Biochemist: The target is a restriction endonuclease from Paenibacillaceae, with this sequence: MFNLSTLAQLLKQKNEIDRQMASILRRPAMLGHTGEFIASNIFNITLQESANSKGIDGYFNKQPLQGYSVNIKWYTKDSRMLDINPNGLPDYFLVLTGDGNYSLGSSKGTHAPWIIKKIYLFNTKLLMENLKTRKVKIGIATSIIKTVWEQGEIYPENINKELVISNEQRDLIRLFDEAENVI

The starting minibinder is: DDDDDDEEIQEAFREFQRLARREYGDDAAEDDEDWMYDLDDDDRTYWLNLFFDFLDEYRRRRQ

Here is the predicted structure of the unmutated complex.
Amino acid sequence: MFNLSTLAQLLKQKNEIDRQMASILRRPAMLGHTGEFIASNIFNITLQESANSKGIDGYFNKQPLQGYSVNIKWYTKDSRMLDINPNGLPDYFLVLTGDGNYSLGSSKGTHAPWIIKKIYLFNTKLLMENLKTRKVKIGIATSIIKTVWEQGEIYPENINKELVISNEQRDLIRLFDEAENVI
Amino acid sequence: DDDDDDEEIQEAFREFQRLARREYGDDAAEDDEDWMYDLDDDDRTYWLNLFFDFLDEYRRRRQ
Repeated sequence: MFNLSTLAQLLKQKNEIDRQMASILRRPAMLGHTGEFIASNIFNITLQESANSKGIDGYFNKQPLQGYSVNIKWYTKDSRMLDINPNGLPDYFLVLTGDGNYSLGSSKGTHAPWIIKKIYLFNTKLLMENLKTRKVKIGIATSIIKTVWEQGEIYPENINKELVISNEQRDLIRLFDEAENVI
Repeated sequence: DDDDDDEEIQEAFREFQRLARREYGDDAAEDDEDWMYDLDDDDRTYWLNLFFDFLDEYRRRRQ
């Protein structure tokens, strides 16, 4: 039986949650805005208030990467794809990825939770050289070879040493690694 | 091998854009094959996340 009363209450709860998130983010409660807020606070990035340069969300504000531009992505699966706009390239891509296992058919009205299981940092110059050598189509669904993708990992394994993450940063990332409260 | 995936991914993505455009109610503009490239970053991420599910199904049907 379809229950309109229950749905109405759930919508009220959703609206209140979205309002509270937007108050924290100072932007609408969208996946991208949320990922940018999380990454900027953890990885010492100063976000741009306006999109003056396409493909750049902000700049690192502490060493070792201070002054370099970054584009921040949050994908619900770890699918080795990256949206690259060749006309607006940052110095780095910082990519948050989720579980994938939770996305059990979006056609059924269920979508993946916003969680972080792995994080990747890609040096854009090196990445683009690899993509051009492999003649990969660059665009929204740019595919990245497994070895290059894995070498970009900074969390949970800090394989890419361009940015070494601290135990304090790891603790902050862990706040987002489960869809539900763990008892 | 990792190199084999790009052609399949791009074929799947072209099909995804075509189907998503029809569902999006924009069938009257049938010549716009790259409509997703006109979107802002947030909307492109939304569609790319949906494409991940589509790609998994696309691969399953071709096994």

Structural biologist: Nothing here is measured; all structures and effects on binding are computed predictions.

Biochemist: The first design changes the binder's M to N at position 36 and L to M at position 48. M36 grazes the target's I140, while L48 rests against its Y75, I140 and A141. What happens?

Structural biologist: The predicted effect is strongly negative, so the starting design remains our reference, the best so far. No reliable bound structure emerges, leaving the cause unclear.

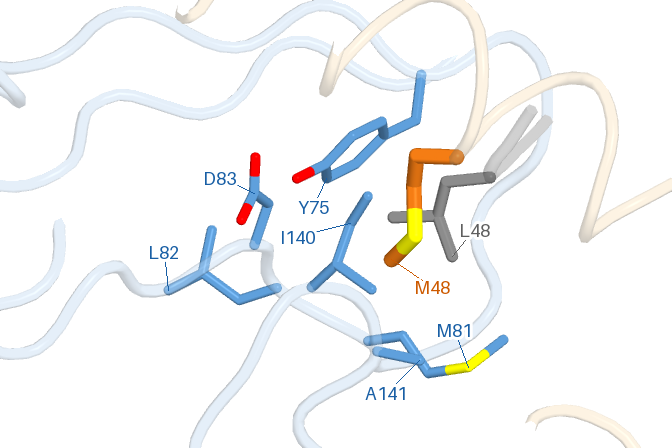
L to M at position 48, with the old side chain gray, the new one orange, and target residues including Y75, I140 and A141 blue. The close-ups each come from a single predicted structure, whose polar contacts are dashed; only those that persist from model to model count as bonds in the text.

Biochemist: What about T to W at position 45 and D to M at position 53? T45 touches the target's Y75, and D53 forms a salt bridge with its K77.

Structural biologist: Again the predicted effect is strongly negative, and the binder cannot be placed with confidence. Tryptophan's bulk or the missing charge could be responsible.

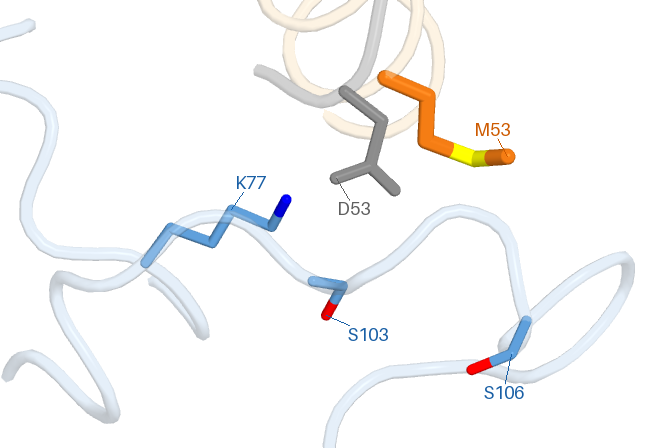
D to M at position 53, with the target's K77, S103 and S106.

Biochemist: Next come D to H at position 42 and L to F at position 55. D42 touches the target's M30 and hydrogen-bonds to its H33; L55 hardly reaches its M81.

Structural biologist: The predicted effect is positive, and this becomes the reference. H42 lies against the target's G32 and H33 and hydrogen-bonds to its E36, while F55 settles onto its M81. Histidine probably suits an acidic neighbor better than aspartate does, and aromatic rings pack well with methionine, though either mutation could supply the gain.

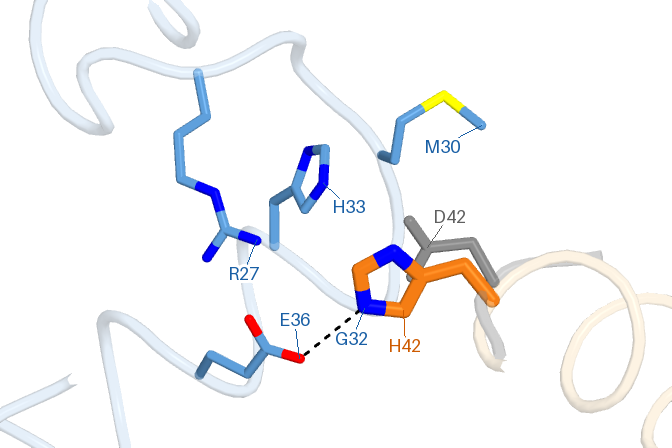
D to H at position 42, with the target's G32, H33 and E36.

Biochemist: And Y to W at position 37 with F to I at position 51? Y37 lies against the target's G139 and I140, and F51 against its M81 and A141.

Structural biologist: This pair has a large negative predicted effect, with no dependable model of the complex. Reshaping two aromatic contacts may spoil the fit.

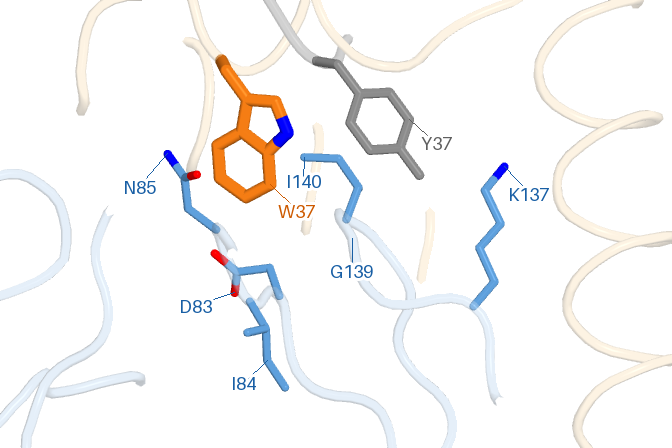
Y to W at position 37, with the target's G139 and I140.

Biochemist: Consider Q to R at position 10, L to Y at 48, D to E at 56 and R to Q at 60. Q10 touches the target's K137 and hydrogen-bonds to its A141 backbone. L48 occupies its hydrophobic patch, D56 pairs with the target's K77, and R60 has no lasting contact.

Structural biologist: Together, their predicted effect is strongly negative. Y48 gains hydrogen bonds to the target's S79 and M81 backbone, but R10 loses the backbone bond and E56 the salt bridge; Q60 stays free. The new bonds apparently cannot compensate.

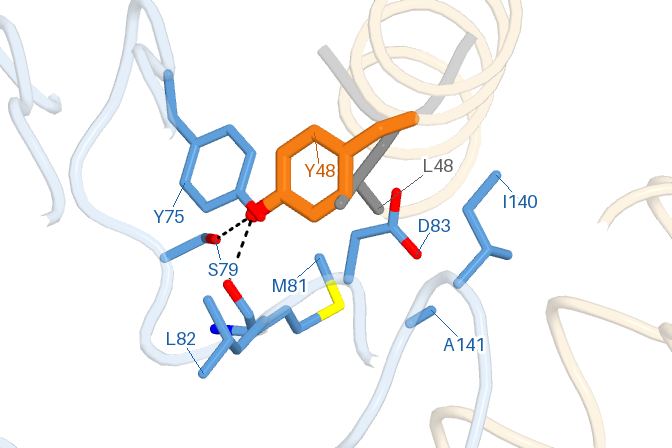
L to Y at position 48, with the target's Y75, S79, M81 and I140.

Biochemist: How about I to V at position 9 and D to E at position 41? I9 contacts the target's M81 and S143, while D41 just brushes its N71.

Structural biologist: The predicted effect is roughly neutral, so the reference stands. The longer E41 hydrogen-bonds to the target's N71 and pairs with its K73, but approaches its negatively charged D57. V9 keeps only the M81 contact. Gains and costs may cancel.

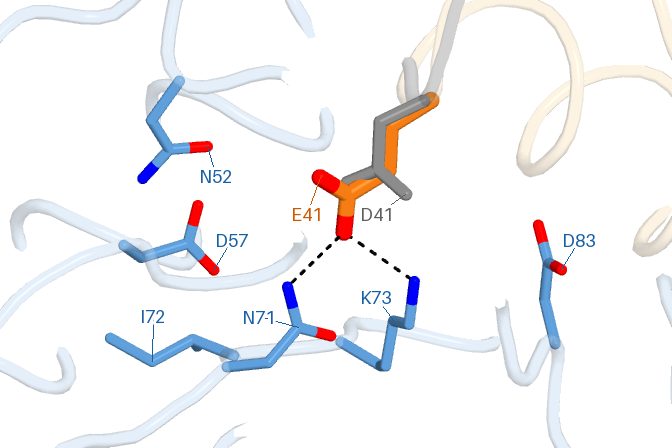
D to E at position 41, with the target's D57, N71 and K73.

Biochemist: Now take Q to E at position 10 and L to Y at position 48. The old glutamine meets the target's K137 and A141, the leucine its Y75, I140 and A141.

Structural biologist: The predicted effect is strongly negative, and no trustworthy pose appears. Both designs carrying Y48 fare badly, hinting that tyrosine is too large or polar here, but both also replace Q10.

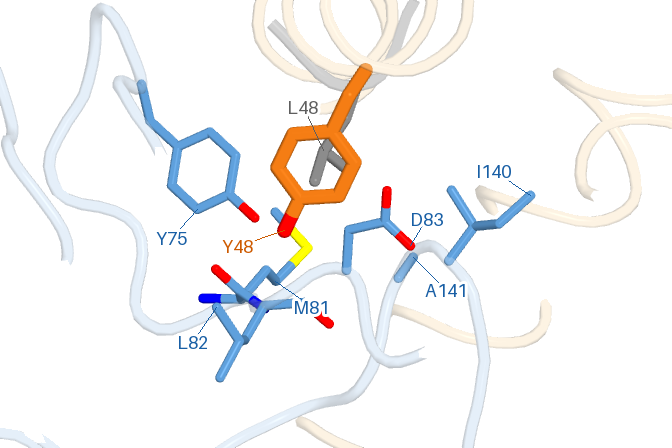
L to Y at position 48, with the target's Y75, I140 and A141.

Biochemist: What follows from D to L at position 4 and Y to E at position 37? D4 has no stable partner; Y37 covers the target's G139 and I140.

Structural biologist: An essentially neutral predicted effect, so neither is kept. L4 nestles against the target's R80, M81 and S143, while E37 touches only its I140. New hydrophobic packing might offset the missing ring.

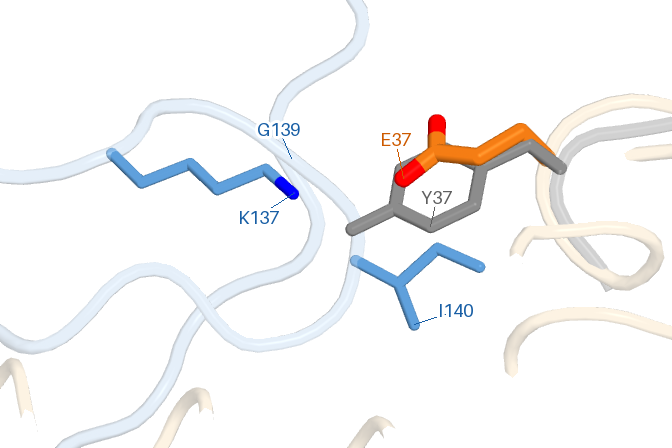
Y to E at position 37, with the target's K137, G139 and I140.

Biochemist: Then D to L at position 6 and R to Y at position 44? D6 touches the target's V136 and S143 and hydrogen-bonds to its K137 backbone. R44 leans on the target's I140 and forms a salt bridge with its D83.

Structural biologist: Here the predicted effect is large and negative. Y44 touches more of the target but loses the salt bridge, and L6 keeps only the V136 contact. The binder's Q10 also lets go. Broader packing seems a poor substitute for those polar links.

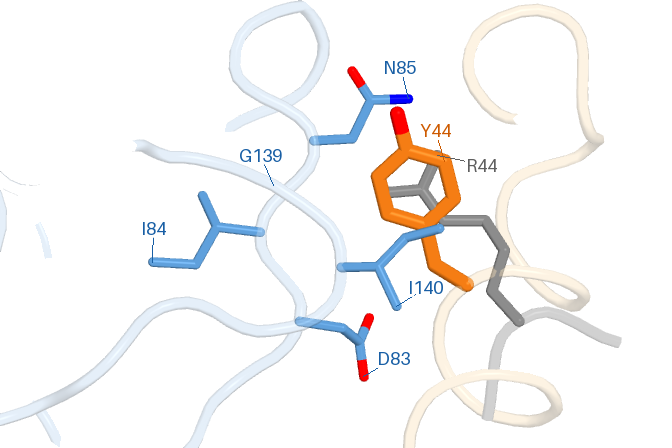
R to Y at position 44, with the target's D83, N85 and I140.

Biochemist: Another design has H to D at position 42 and L to A at position 48. H42 meets the target's G32, H33 and E36, and L48 its Y75, I140 and A141.

Structural biologist: Its predicted effect is negative. D42 returns to the target's M30 and H33, without the bond to its E36, and A48 scarcely reaches the hydrophobic patch. Alanine probably leaves a gap, though the reversion may contribute too.

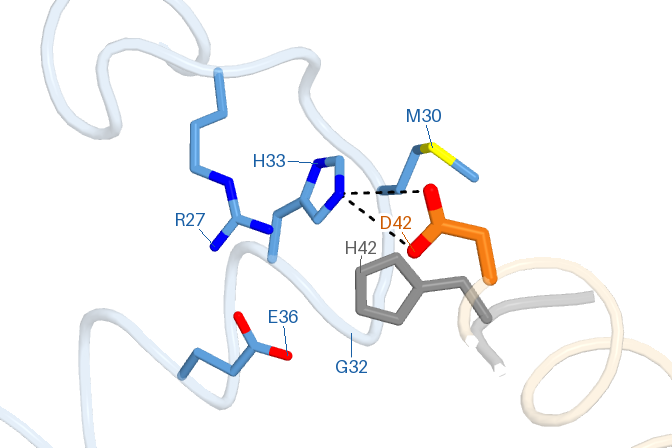
H to D at position 42, with the target's M30, H33 and E36.

Biochemist: What of Y to F at position 37 and N to Q at position 49? Y37 sits on the target's G139 and I140; N49 touches its Y75 and hydrogen-bonds to its W74 backbone and T76.

Structural biologist: They have a negative predicted effect. F37 leaves the target's I140 for its N85 and P86, and Q49 keeps only the bonds to its T76. The hydroxyl or the shorter amide may matter for precise placement.

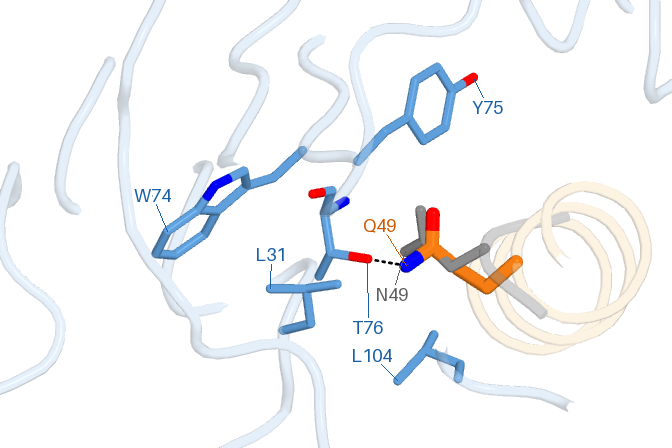
N to Q at position 49, with the target's W74, Y75 and T76.

Biochemist: Next are D to E at position 2, D to L at 3, D to F at 41 and F to L at 52. D2 touches the target's I145, D3 skims its R134 and I145, and D41 its N71. F52 spans the target's Y75, K77, S79 and M81.

Structural biologist: The predicted effect is strongly negative. E2 and L3 have no lasting contacts, and L52 loses the target's Y75 and S79. F41 lies against the target's D57, N71 and K73, a polar site probably ill suited to a phenyl ring.

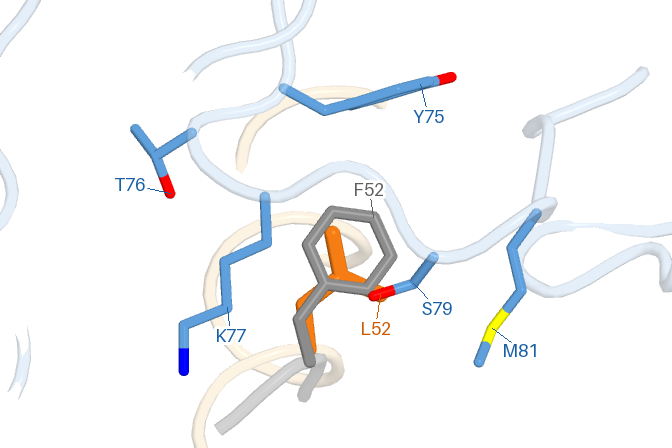
F to L at position 52, with the target's Y75, K77, S79 and M81.

Biochemist: And D to A at position 27, A to D at 29, M to L at 36 and F to L at 55? The first two have no steady partners, M36 grazes the target's I140, and F55 rests on its M81.

Structural biologist: That combination has a strongly negative predicted effect. L36 gains packing with the target's I140, but L55 nearly loses its contact. That loss may matter, as may changes in the binder's loop that contacts cannot reveal.

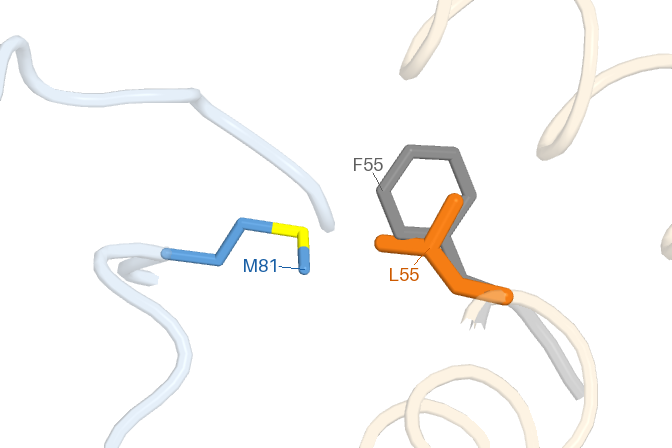
F to L at position 55, with the target's M81.

Biochemist: How do D to E at position 3 and F to W at position 52 fare? D3 skims the target's R134 and I145; F52 contacts its Y75, K77, S79 and M81.

Structural biologist: Their predicted effect is strongly negative. E3 remains marginal, while W52 and the binder's T45 both lose the target's Y75. Leucine at 52 misses it too, suggesting phenylalanine fits best, although neither replacement comes alone.

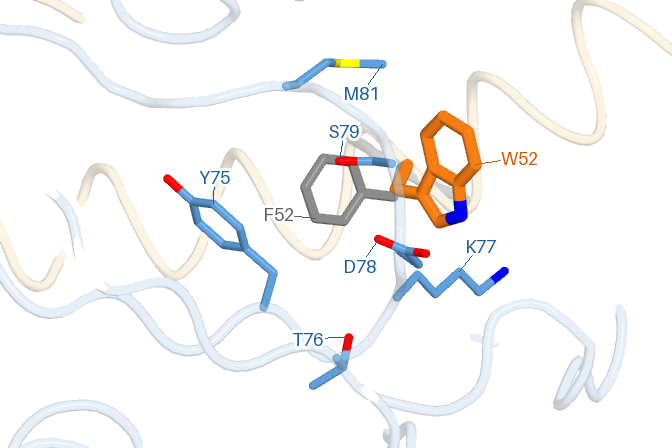
F to W at position 52, with the target's Y75, K77, S79 and M81.

Biochemist: What about D to E at position 2 and E to R at position 23? D2 touches the target's I145, and E23 has no regular contact.

Structural biologist: The predicted effect is about neutral, leaving the reference unchanged. The backbone of E2 hydrogen-bonds to the target's R80, and R23 stays unengaged. Both positions seem fairly tolerant.

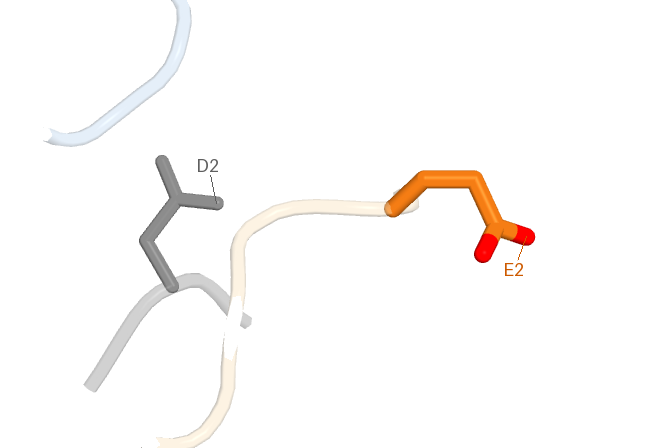
D to E at position 2, with the old binder overlaid on the new pose and no target residue near enough to draw.

Biochemist: Now consider D to L at position 4, I to V at 9, D to E at 41 and L to I at 50. D4 and L50 lack stable contacts, I9 touches the target's M81 and S143, and D41 brushes its N71.

Structural biologist: The predicted effect is positive, and all four enter the reference. L4 packs against the target's R80, M81 and S143, V9 retains its M81 contact, and I50 grazes the target's G109. E41 again engages the target's N71 and K73, near its D57. Since V9 with E41 is neutral, L4 or I50 appears necessary. The contacts point to L4, whose benefit may be masked in the earlier design lacking Y37.

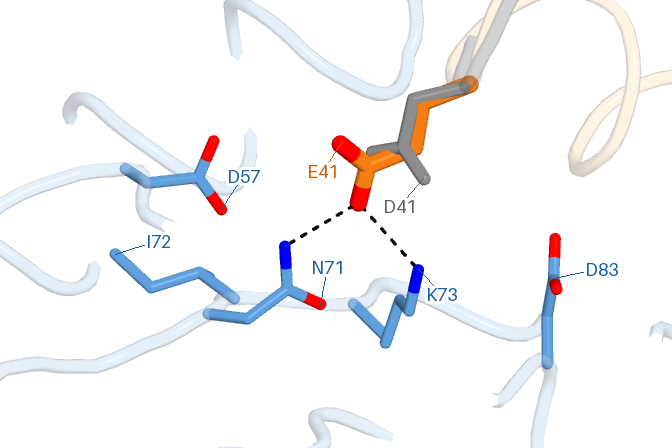
D to E at position 41, with the target's D57, N71 and K73.

Biochemist: And E to A at position 7 with L to E at position 19? Neither old residue consistently touches the target.

Structural biologist: The predicted effect is close to neutral, and the reference holds. The replacements also stay off the interface, which probably explains it.

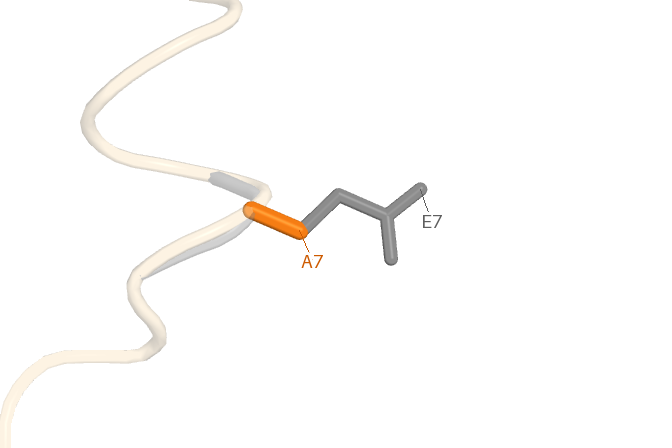
E to A at position 7, with no target residue near enough to draw.

Biochemist: What happens with D to S at position 3 and E to N at position 41? D3 now touches the target's I145 and hydrogen-bonds to its K146 backbone, while E41 bonds with its N71 and K73.

Structural biologist: The predicted effect is strongly negative. Both new residues make only glancing contacts. Losing the hydrogen bonds and salt bridge is the likely cause, though each mutation's share is unknown.

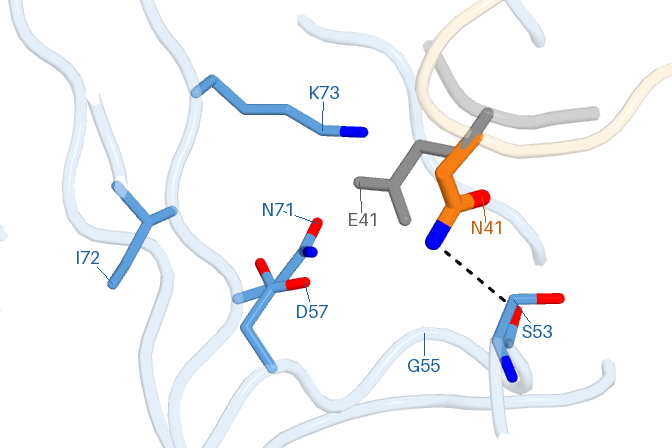
E to N at position 41, with the target's D57, N71 and K73.

Biochemist: Which design is best overall?

Structural biologist: The one carrying H42 and F55 together with L4, V9, E41 and I50. Relative to the start, its predicted effect is strongly positive, and the interface is modelled confidently. Its sequence is: DDDLDDEEVQEAFREFQRLARREYGDDAAEDDEDWMYDLDEHDRTYWLNIFFDFFDEYRRRRQ

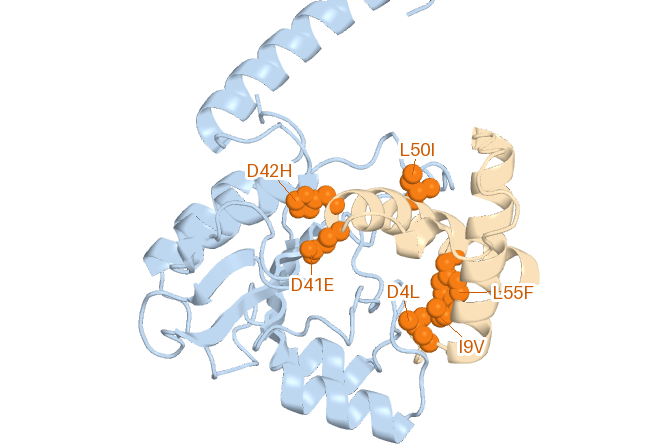
The whole final complex, with the target pale blue, the binder pale orange and side chains that differ from the start as orange spheres.

Biochemist: So what does this target want from a binder?

Structural biologist: The predictions favor a hydrophobic center over the target's Y75, M81, I140 and A141. The binder supplies leucine at 48, phenylalanine at 13, 51, 52 and 55, and tyrosine at 37, with L4 and V9 adding cover for the target's M81.

Around that center, they favor matched polar partners: arginine at 44 for the target's D83, aspartates at 53 and 56 for its K77, glutamate at 41 for its N71 and K73, and histidine at 42 for its E36. The binder's D3, D6, Q10 and N49 hydrogen-bond to the target's backbone.

Because the mutations come in groups, rules for single positions are inferences. Still, the predictions argue against resizing the binder's L48 or F52, shrinking F55, or trading salt bridges and backbone hydrogen bonds for extra bulk.